# Mutating a nanobody against a Mesorhizobium metallophosphoesterase

The starting design was a nanobody whose three CDRs lay across beta strands of a Mesorhizobium metallophosphoesterase. Nothing was assayed: all structures and effects on binding were computed.

Target: MFFKPPVPATEYDVDTDCYSWDWGGLHLVQTHRFAGDTGHGAVSSLPWLKQDLATYAADGRPVILFQHYGWDTFSVERWDPAKRTYDDDGAGAPHWWSEADRQAMLAALKGYNVIAIFHGHQHEVPLIYKSDGLDLFKPKAAYMGGFALVRVTGDGMDVVLGEAAGDRGGVKFTSAFSKSLSL

Starting nanobody: QVQLQESGGGLVQAGGSLRLSCAVSGSGSISLFDDWYRQAPGKQRELVASLILDESTRYADSVKGRFTITRDNAKNTVYLQMNSLKPEDTAVYYCHAIIRLSLDTITVGDYWGQGTQVTVSS

The two are predicted to dock like this:
Amino acid sequence: MFFKPPVPATEYDVDTDCYSWDWGGLHLVQTHRFAGDTGHGAVSSLPWLKQDLATYAADGRPVILFQHYGWDTFSVERWDPAKRTYDDDGAGAPHWWSEADRQAMLAALKGYNVIAIFHGHQHEVPLIYKSDGLDLFKPKAAYMGGFALVRVTGDGMDVVLGEAAGDRGGVKFTSAFSKSLSL
Amino acid sequence: QVQLQESGGGLVQAGGSLRLSCAVSGSGSISLFDDWYRQAPGKQRELVASLILDESTRYADSVKGRFTITRDNAKNTVYLQMNSLKPEDTAVYYCHAIIRLSLDTITVGDYWGQGTQVTVSS
């Protein structure tokens, strides 16, 4: 373990704080905002991600990624309701992450058995969707009580999205997904 | 306290149909996952169908288009409709469920039925 959180990391990159671990035949990867992010002086983690997948996932094992940005409309567009136009990030970019960044990440994932990407960013509306052959899951934000429950077996992956509805609403589940795994 | 009881098995000729039922008792919560498994003599138990939160389904390739999993929430009962049955479908069929321990938690229990025999004669 190369940093303070008690995460049983298989690989940790000190330059980007990205990390990965294995669990029950899965390879799991945390890329923070996204792999290849150089915003705010960050070092690109894209070389690290390519090496990590080549080292731990070349055998075709299922891979699950966790990151902040997704391929949903909110992540790929920056709409400013006050101006009624797409906002930029102060550098003239109308997107939270660029098409070039998204394509570079898709290229790094090509050929690996990526069965899911879990992401955040938009807080309020849970989503289950597909983009570029990827299955994507965005729970409601954790601070709003959102979560995902995931079952992975030799037969497939099943996902439910849910939320704790405050102190009196209990726990409810809002979305479900299921697919066979082709290993 | 939670109990799963299968019914509806039996002997049927090839091309016929059966409907299995799995009655769930002792639970005030709905299932998160409902599954049917089967085990033929000398073979490992295999997944047949899954129903996730009464919304999403998944089927083994060998039964796609012939079998349908459904749920009646009022009766707290899961069904497997088996059509166009083949001798290869002969097995003991088990229902399985993952059920919340209470409505205020995501802590779950894992429950199995005792199994019901399905025999498909040629």

Numbering is sequential along each chain, so every residue below numbered 147 or higher is the target's.

The binder's Leu32, Leu53, Arg100 and Ile106 covered a hydrophobic patch formed by the target's Phe147, Leu149, Val160, Val171 and Phe173. Beside it, binder Asp35 and Arg58 formed salt bridges with target Arg151 and Asp158, respectively. In CDR2, Glu55 and Ser56 hydrogen-bonded to the backbone of target Ala176.

## Step 1: Glu55Arg and Asp104Tyr

In the model, these mutations seemed to leave affinity about where it was. Arg55 exchanged the glutamate's hydrogen bond to the Ala176 backbone for one to the Thr174 backbone. In CDR3, Tyr104 rested on target Gly170, which the aspartate had only grazed. Neither mutation was kept.

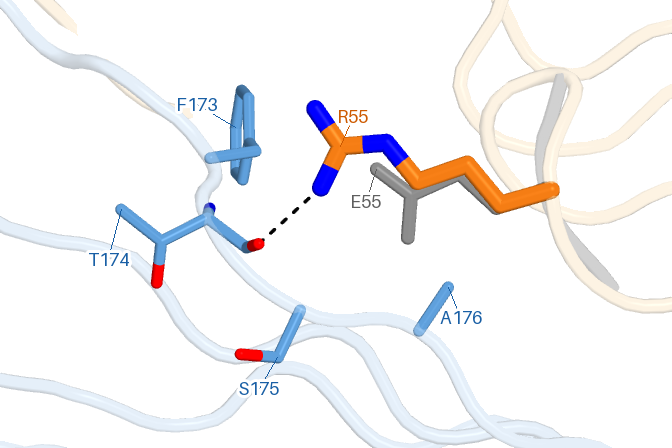
Glu55Arg, with the old side chain gray, the new one orange and target residues Phe173 to Ala176 blue. Only one of the repeated predictions is pictured each time, with dashes for its possible hydrogen bonds; the text counts only contacts that most of the models share.

## Step 2: Leu32Val and Ser56Trp

Carrying this pair, the binder formed a far weaker predicted interaction than the starting design. Val32 in CDR1 still touched Leu149 and Phe173. Trp56 lay against Ser175 and Ala176 but lost serine's hydrogen bond, and binder Ile52 and Leu53 came away from Ala176. The bulky ring may have displaced CDR2, and new hydrogen bonds from binder Leu47 and Ser50 apparently did not compensate. Both mutations were dropped.

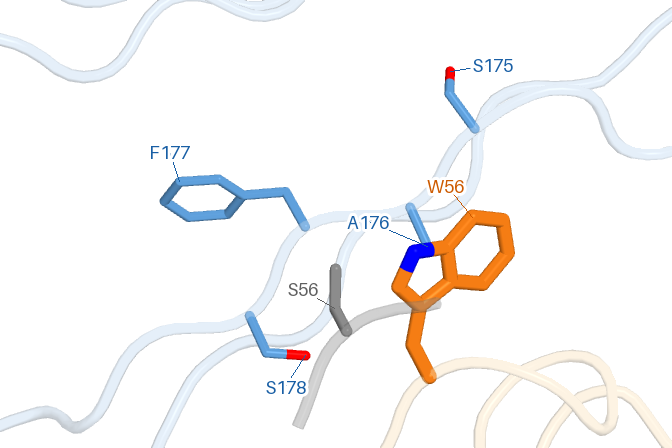
Ser56Trp beside target residues Ser175 to Ser178.

## Step 3: Asp35Arg and Tyr59Pro

Modeling suggested that these mutations greatly loosened binding, so the starting design stayed. The variant could not be placed reliably, leaving only the old contacts to reason from. Arginine would turn the salt bridge to target Arg151 into a meeting of like charges. Tyr59 had hardly touched Ser180, but proline could have distorted the binder's backbone.

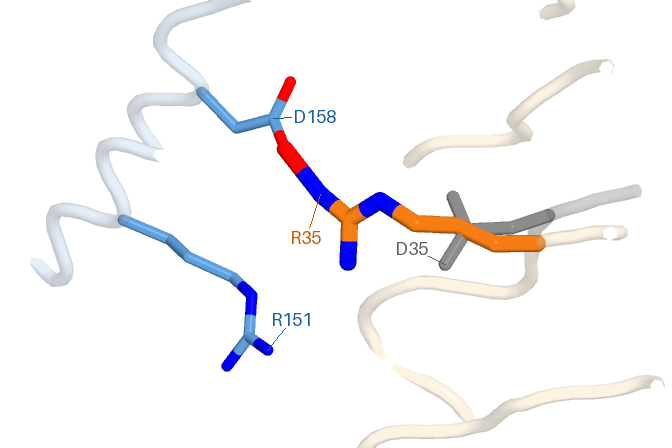
Asp35Arg with target Arg151 and Asp158.

## Step 4: Asp35Leu, Ile52Asn and Arg100His

This trio appeared to leave predicted affinity far lower and was discarded. No dependable pose emerged. Leucine could not keep the salt bridge to Arg151, asparagine put a polar group where Ile52 had fitted against Asp158, Ala176 and Ser178, and histidine may have lost Arg100's hydrogen bond to Val171. Any of these could have contributed.

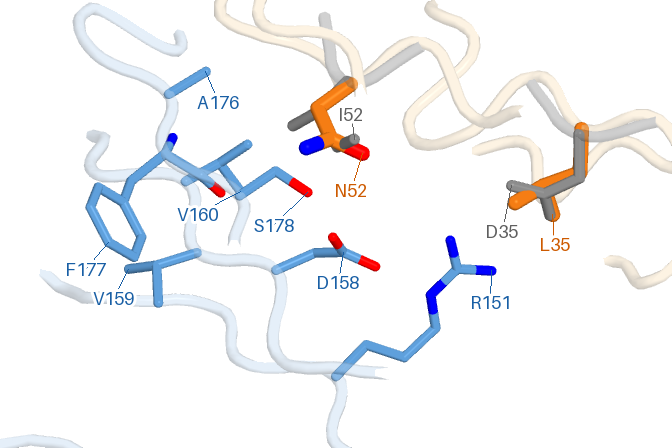
Ile52Asn and Asp35Leu, laid onto the earlier design's pose, near target Arg151, Asp158, Ala176 and Ser178.

## Step 5: Arg58Asn, His96Trp and Asp104Tyr

With these mutations, the computed interaction was far weaker than the starting design's, and none was kept. The binding geometry became uncertain. Besides pairing with Asp158, Arg58 had hydrogen-bonded to Ser178 and the Asp155 backbone, a network that short, neutral asparagine probably could not span. Tryptophan also added bulk where binder His96 had skimmed Arg151. Tyr104 had been tolerated in step 1, making it a less likely cause.

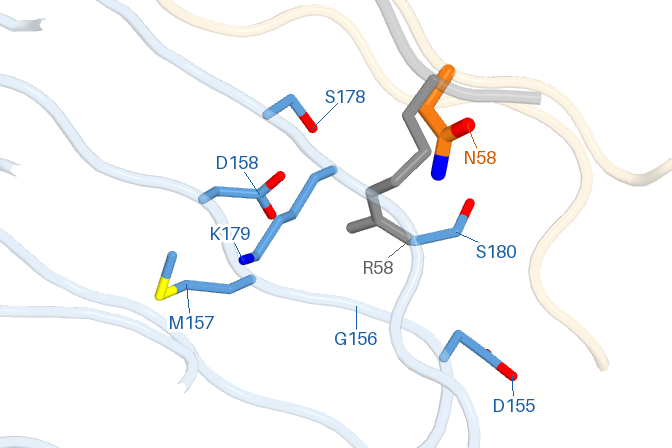
Arg58Asn among target residues including Asp155, Asp158 and Ser178.

## Step 6: Ser56Thr and Leu103Ser

The modeled complex suggested that this pair tightened binding, and it became the best design so far. In CDR3, Leu103 had barely reached the target, whereas Ser103 made a backbone-to-backbone hydrogen bond with Val171. Thr56 sat more loosely than serine had, and both it and Glu55 lacked the earlier hydrogen bonds to Ala176. A better-seated CDR3 may have outweighed those losses, though the mutations were not tested separately.

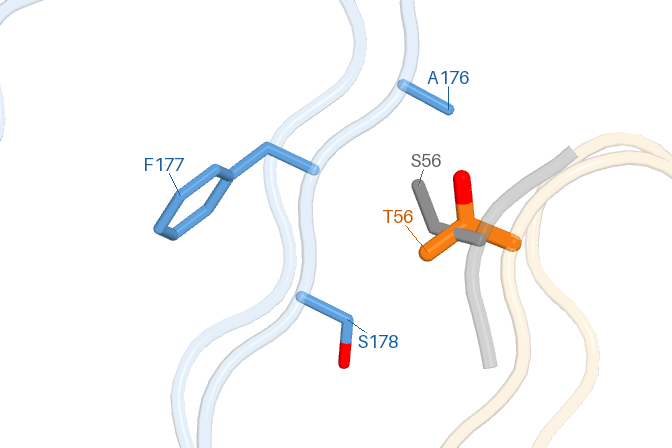
Ser56Thr next to target Ala176, Phe177 and Ser178.

## Step 7: Arg100Val, Asp104Leu and Ile106Leu

These CDR3 mutations seemed to raise predicted affinity further, and all were carried forward. Val100 stayed on Phe173 but gave up the hydrogen bond to Val171. Leu106 kept Phe147 while leaving Val171, and Leu104 only brushed the target loop from Arg168 to Gly170. The contacts do not explain the gain, although removing charges beside a hydrophobic patch could make it cheaper to bury.

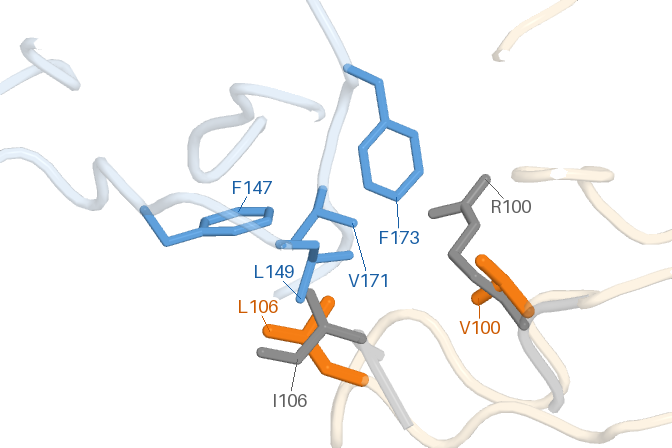
Ile106Leu and Arg100Val with target Phe147, Leu149, Val171 and Phe173.

## Step 8: Ser50Glu and Ile98Arg

Carrying these mutations, the nanobody was predicted to bind far more weakly than the best design so far, and both were rejected. Ser50 in CDR2 and Ile98 in CDR3 had each lightly touched target Arg151. The variant had no trustworthy pose, but long, charged side chains there might have crowded the salt bridge, with Arg98 also repelling Arg151.

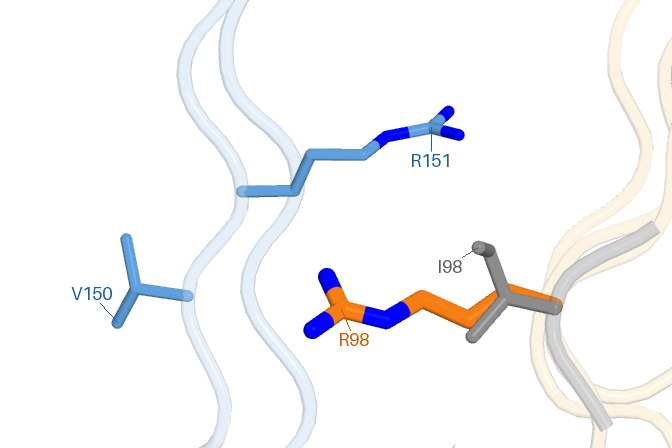
Ile98Arg near target Val150 and Arg151.

## Step 9: Leu53Asn and Glu55Arg

The model indicated that this CDR2 pair tightened binding, making it the best design so far. Asn53 kept leucine's contacts with Val160 and Phe173 but released Ala176. Where Glu55 had simply leaned on Ala176, Arg55 stretched along Thr174 to Ala176 and hydrogen-bonded to the backbones of Phe173 and Thr174. Binder Thr56 also settled onto Ala176 and Phe177.

Arginine is well suited to donating hydrogen bonds to exposed backbone carbonyls. Yet Glu55Arg had brought no gain in step 1, so any benefit probably depended on its surroundings, perhaps including Asn53.

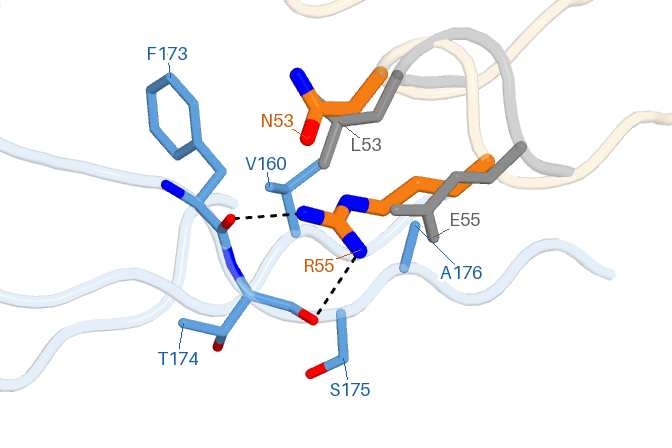
Glu55Arg and Leu53Asn against target Val160 and Phe173 to Ala176.

## Step 10: Asn53Leu and Ser103Ala

Predicted affinity appeared lower with this pair, which was dropped. Leu53 regained Ala176 and Ala103 nestled against Gly170 and Val171, which Ser103 by then only grazed. However, binder Arg55 lost its hydrogen bond to Phe173 and its packing on Thr174 and Ser175. This fits the idea that Asn53 helped position the arginine, though Ser103Ala may share the blame.

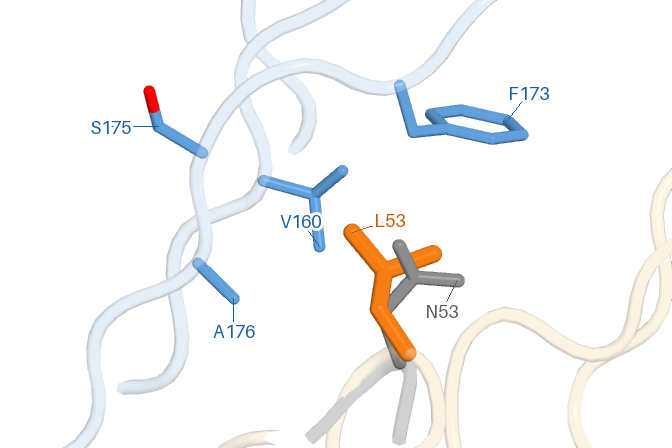
Asn53Leu with target Val160, Phe173, Ser175 and Ala176.

## Step 11: Ile30Arg, Asp35Pro and Leu106Phe

With this trio, the modeled interaction was far weaker than that of the best design so far, which stayed. No clear pose was found. Arginine brought charge to where Ile30 in CDR1 had touched Phe173, and proline removed the salt bridge to Arg151. Phenylalanine may have been too large for Leu106's place, by then against Phe147, Leu149 and Phe173.

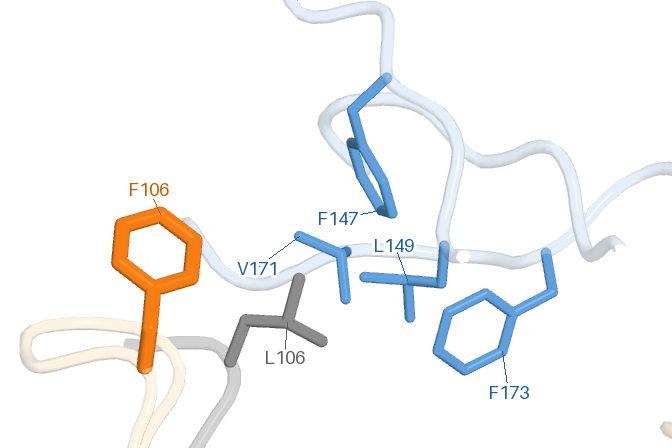
Leu106Phe, laid onto the earlier design's pose, with target Phe147, Leu149, Val171 and Phe173.

## Step 12: Arg55Leu, Ile99Val and Ser102Asn

The computed complex suggested that these mutations loosened binding, and they were not kept. Leu55 still lay along the target strand, but its side chain could not make arginine's hydrogen bonds. Binder Ile52 also lost Ser178, and Asn53 lost Val160. CDR3 positions 99 and 102 had no lasting target contact before or after, so Arg55Leu is the likeliest cause, although effects on loop shape remain possible.

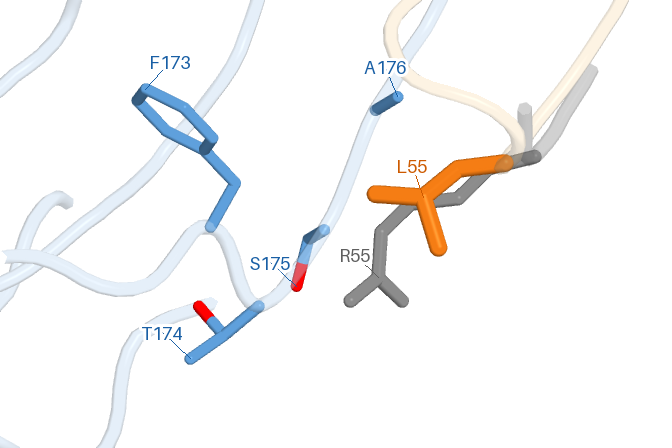
Arg55Leu alongside target residues Phe173 to Ala176.

## Step 13: Leu32Thr, Asp35Lys and Tyr59Phe

These mutations seemed to leave computed affinity far lower and were discarded. The binder could not be positioned with confidence. Lysine would face target Arg151 with a like charge, while threonine offered Leu149 and Phe173 less hydrophobic surface than leucine had. Tyr59Phe removed only a hydroxyl at the interface's rim.

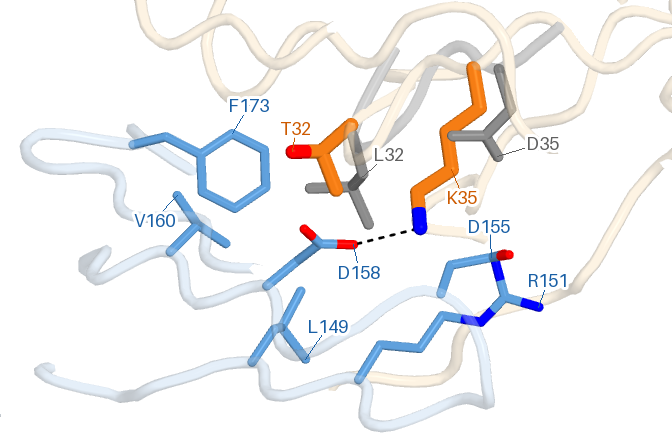
Leu32Thr and Asp35Lys near target Leu149, Arg151, Asp158 and Phe173.

## Step 14: Ser103Pro and Leu104Gly

Carrying this pair, the binder roughly matched the best design so far in predicted strength, and the pair was not adopted. Pro103 pressed more closely on Gly170 and Val171 than serine had, while Gly104 gave up most of leucine's contact with Gly169. The changes may have canceled out, or these loop contacts may have mattered little.

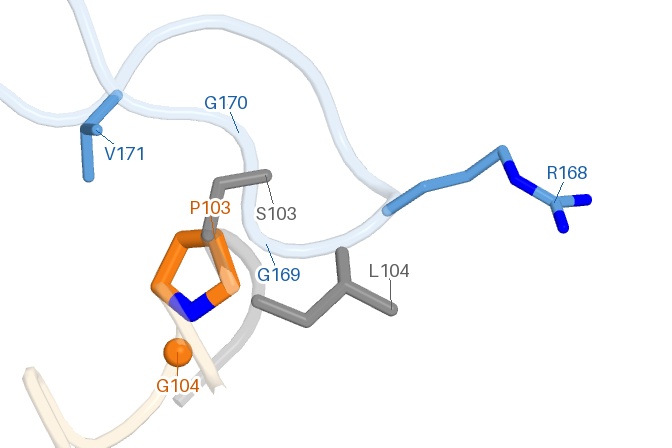
Ser103Pro and Leu104Gly beside target residues Arg168 to Val171.

## Step 15: Arg58Ser and Leu104Gln

Modeling suggested that this pair greatly loosened binding, and it was rejected. No reliable complex emerged. Leu104 had rested on Gly169, but that position had tolerated tyrosine and glycine. Suspicion therefore falls on Ser58, which lacks the charge and reach to replace arginine's bonds to Asp155, Asp158 and Ser178.

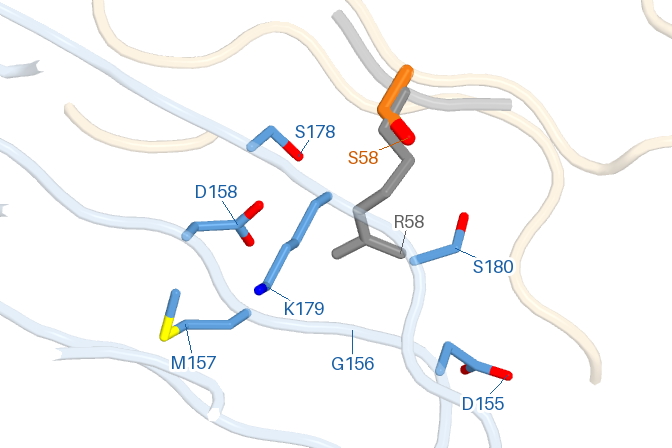
Arg58Ser with target residues including Asp155, Asp158 and Ser178.

## The final design and what this target wants

The best design overall came from step 9 and carried Leu53Asn, Glu55Arg, Ser56Thr, Arg100Val, Leu103Ser, Asp104Leu and Ile106Leu. It was predicted to bind far better than the start, with a confidently modeled interface.

Final nanobody: QVQLQESGGGLVQAGGSLRLSCAVSGSGSISLFDDWYRQAPGKQRELVASLINDRTTRYADSVKGRFTITRDNAKNTVYLQMNSLKPEDTAVYYCHAIIVLSSLTLTVGDYWGQGTQVTVSS

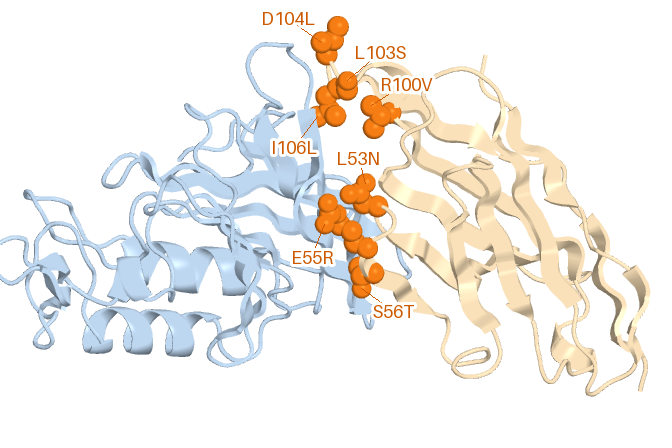
The final complex, with the target pale blue, the binder pale orange and side chains that differ from the start as orange spheres.

The predictions favor keeping binder Asp35 opposite target Arg151, and binder Arg58 opposite target Asp158. Every variant that replaced either fared far worse, although each also carried other mutations.

Over the target's hydrophobic patch, they favor aliphatic side chains at binder positions 30, 32, 100 and 106, with Phe33 and Ile52 packing nearby. Along the target backbone at Phe173 and Thr174, they favor a long hydrogen-bond donor, Arg55, accompanied by Asn53 and a small residue at 56. Binder positions 103 and 104 appear more permissive.

The changes to avoid, as far as combined mutations can show, are positive charge or extra bulk near target Arg151, a short side chain at binder position 58 and a large ring at 56.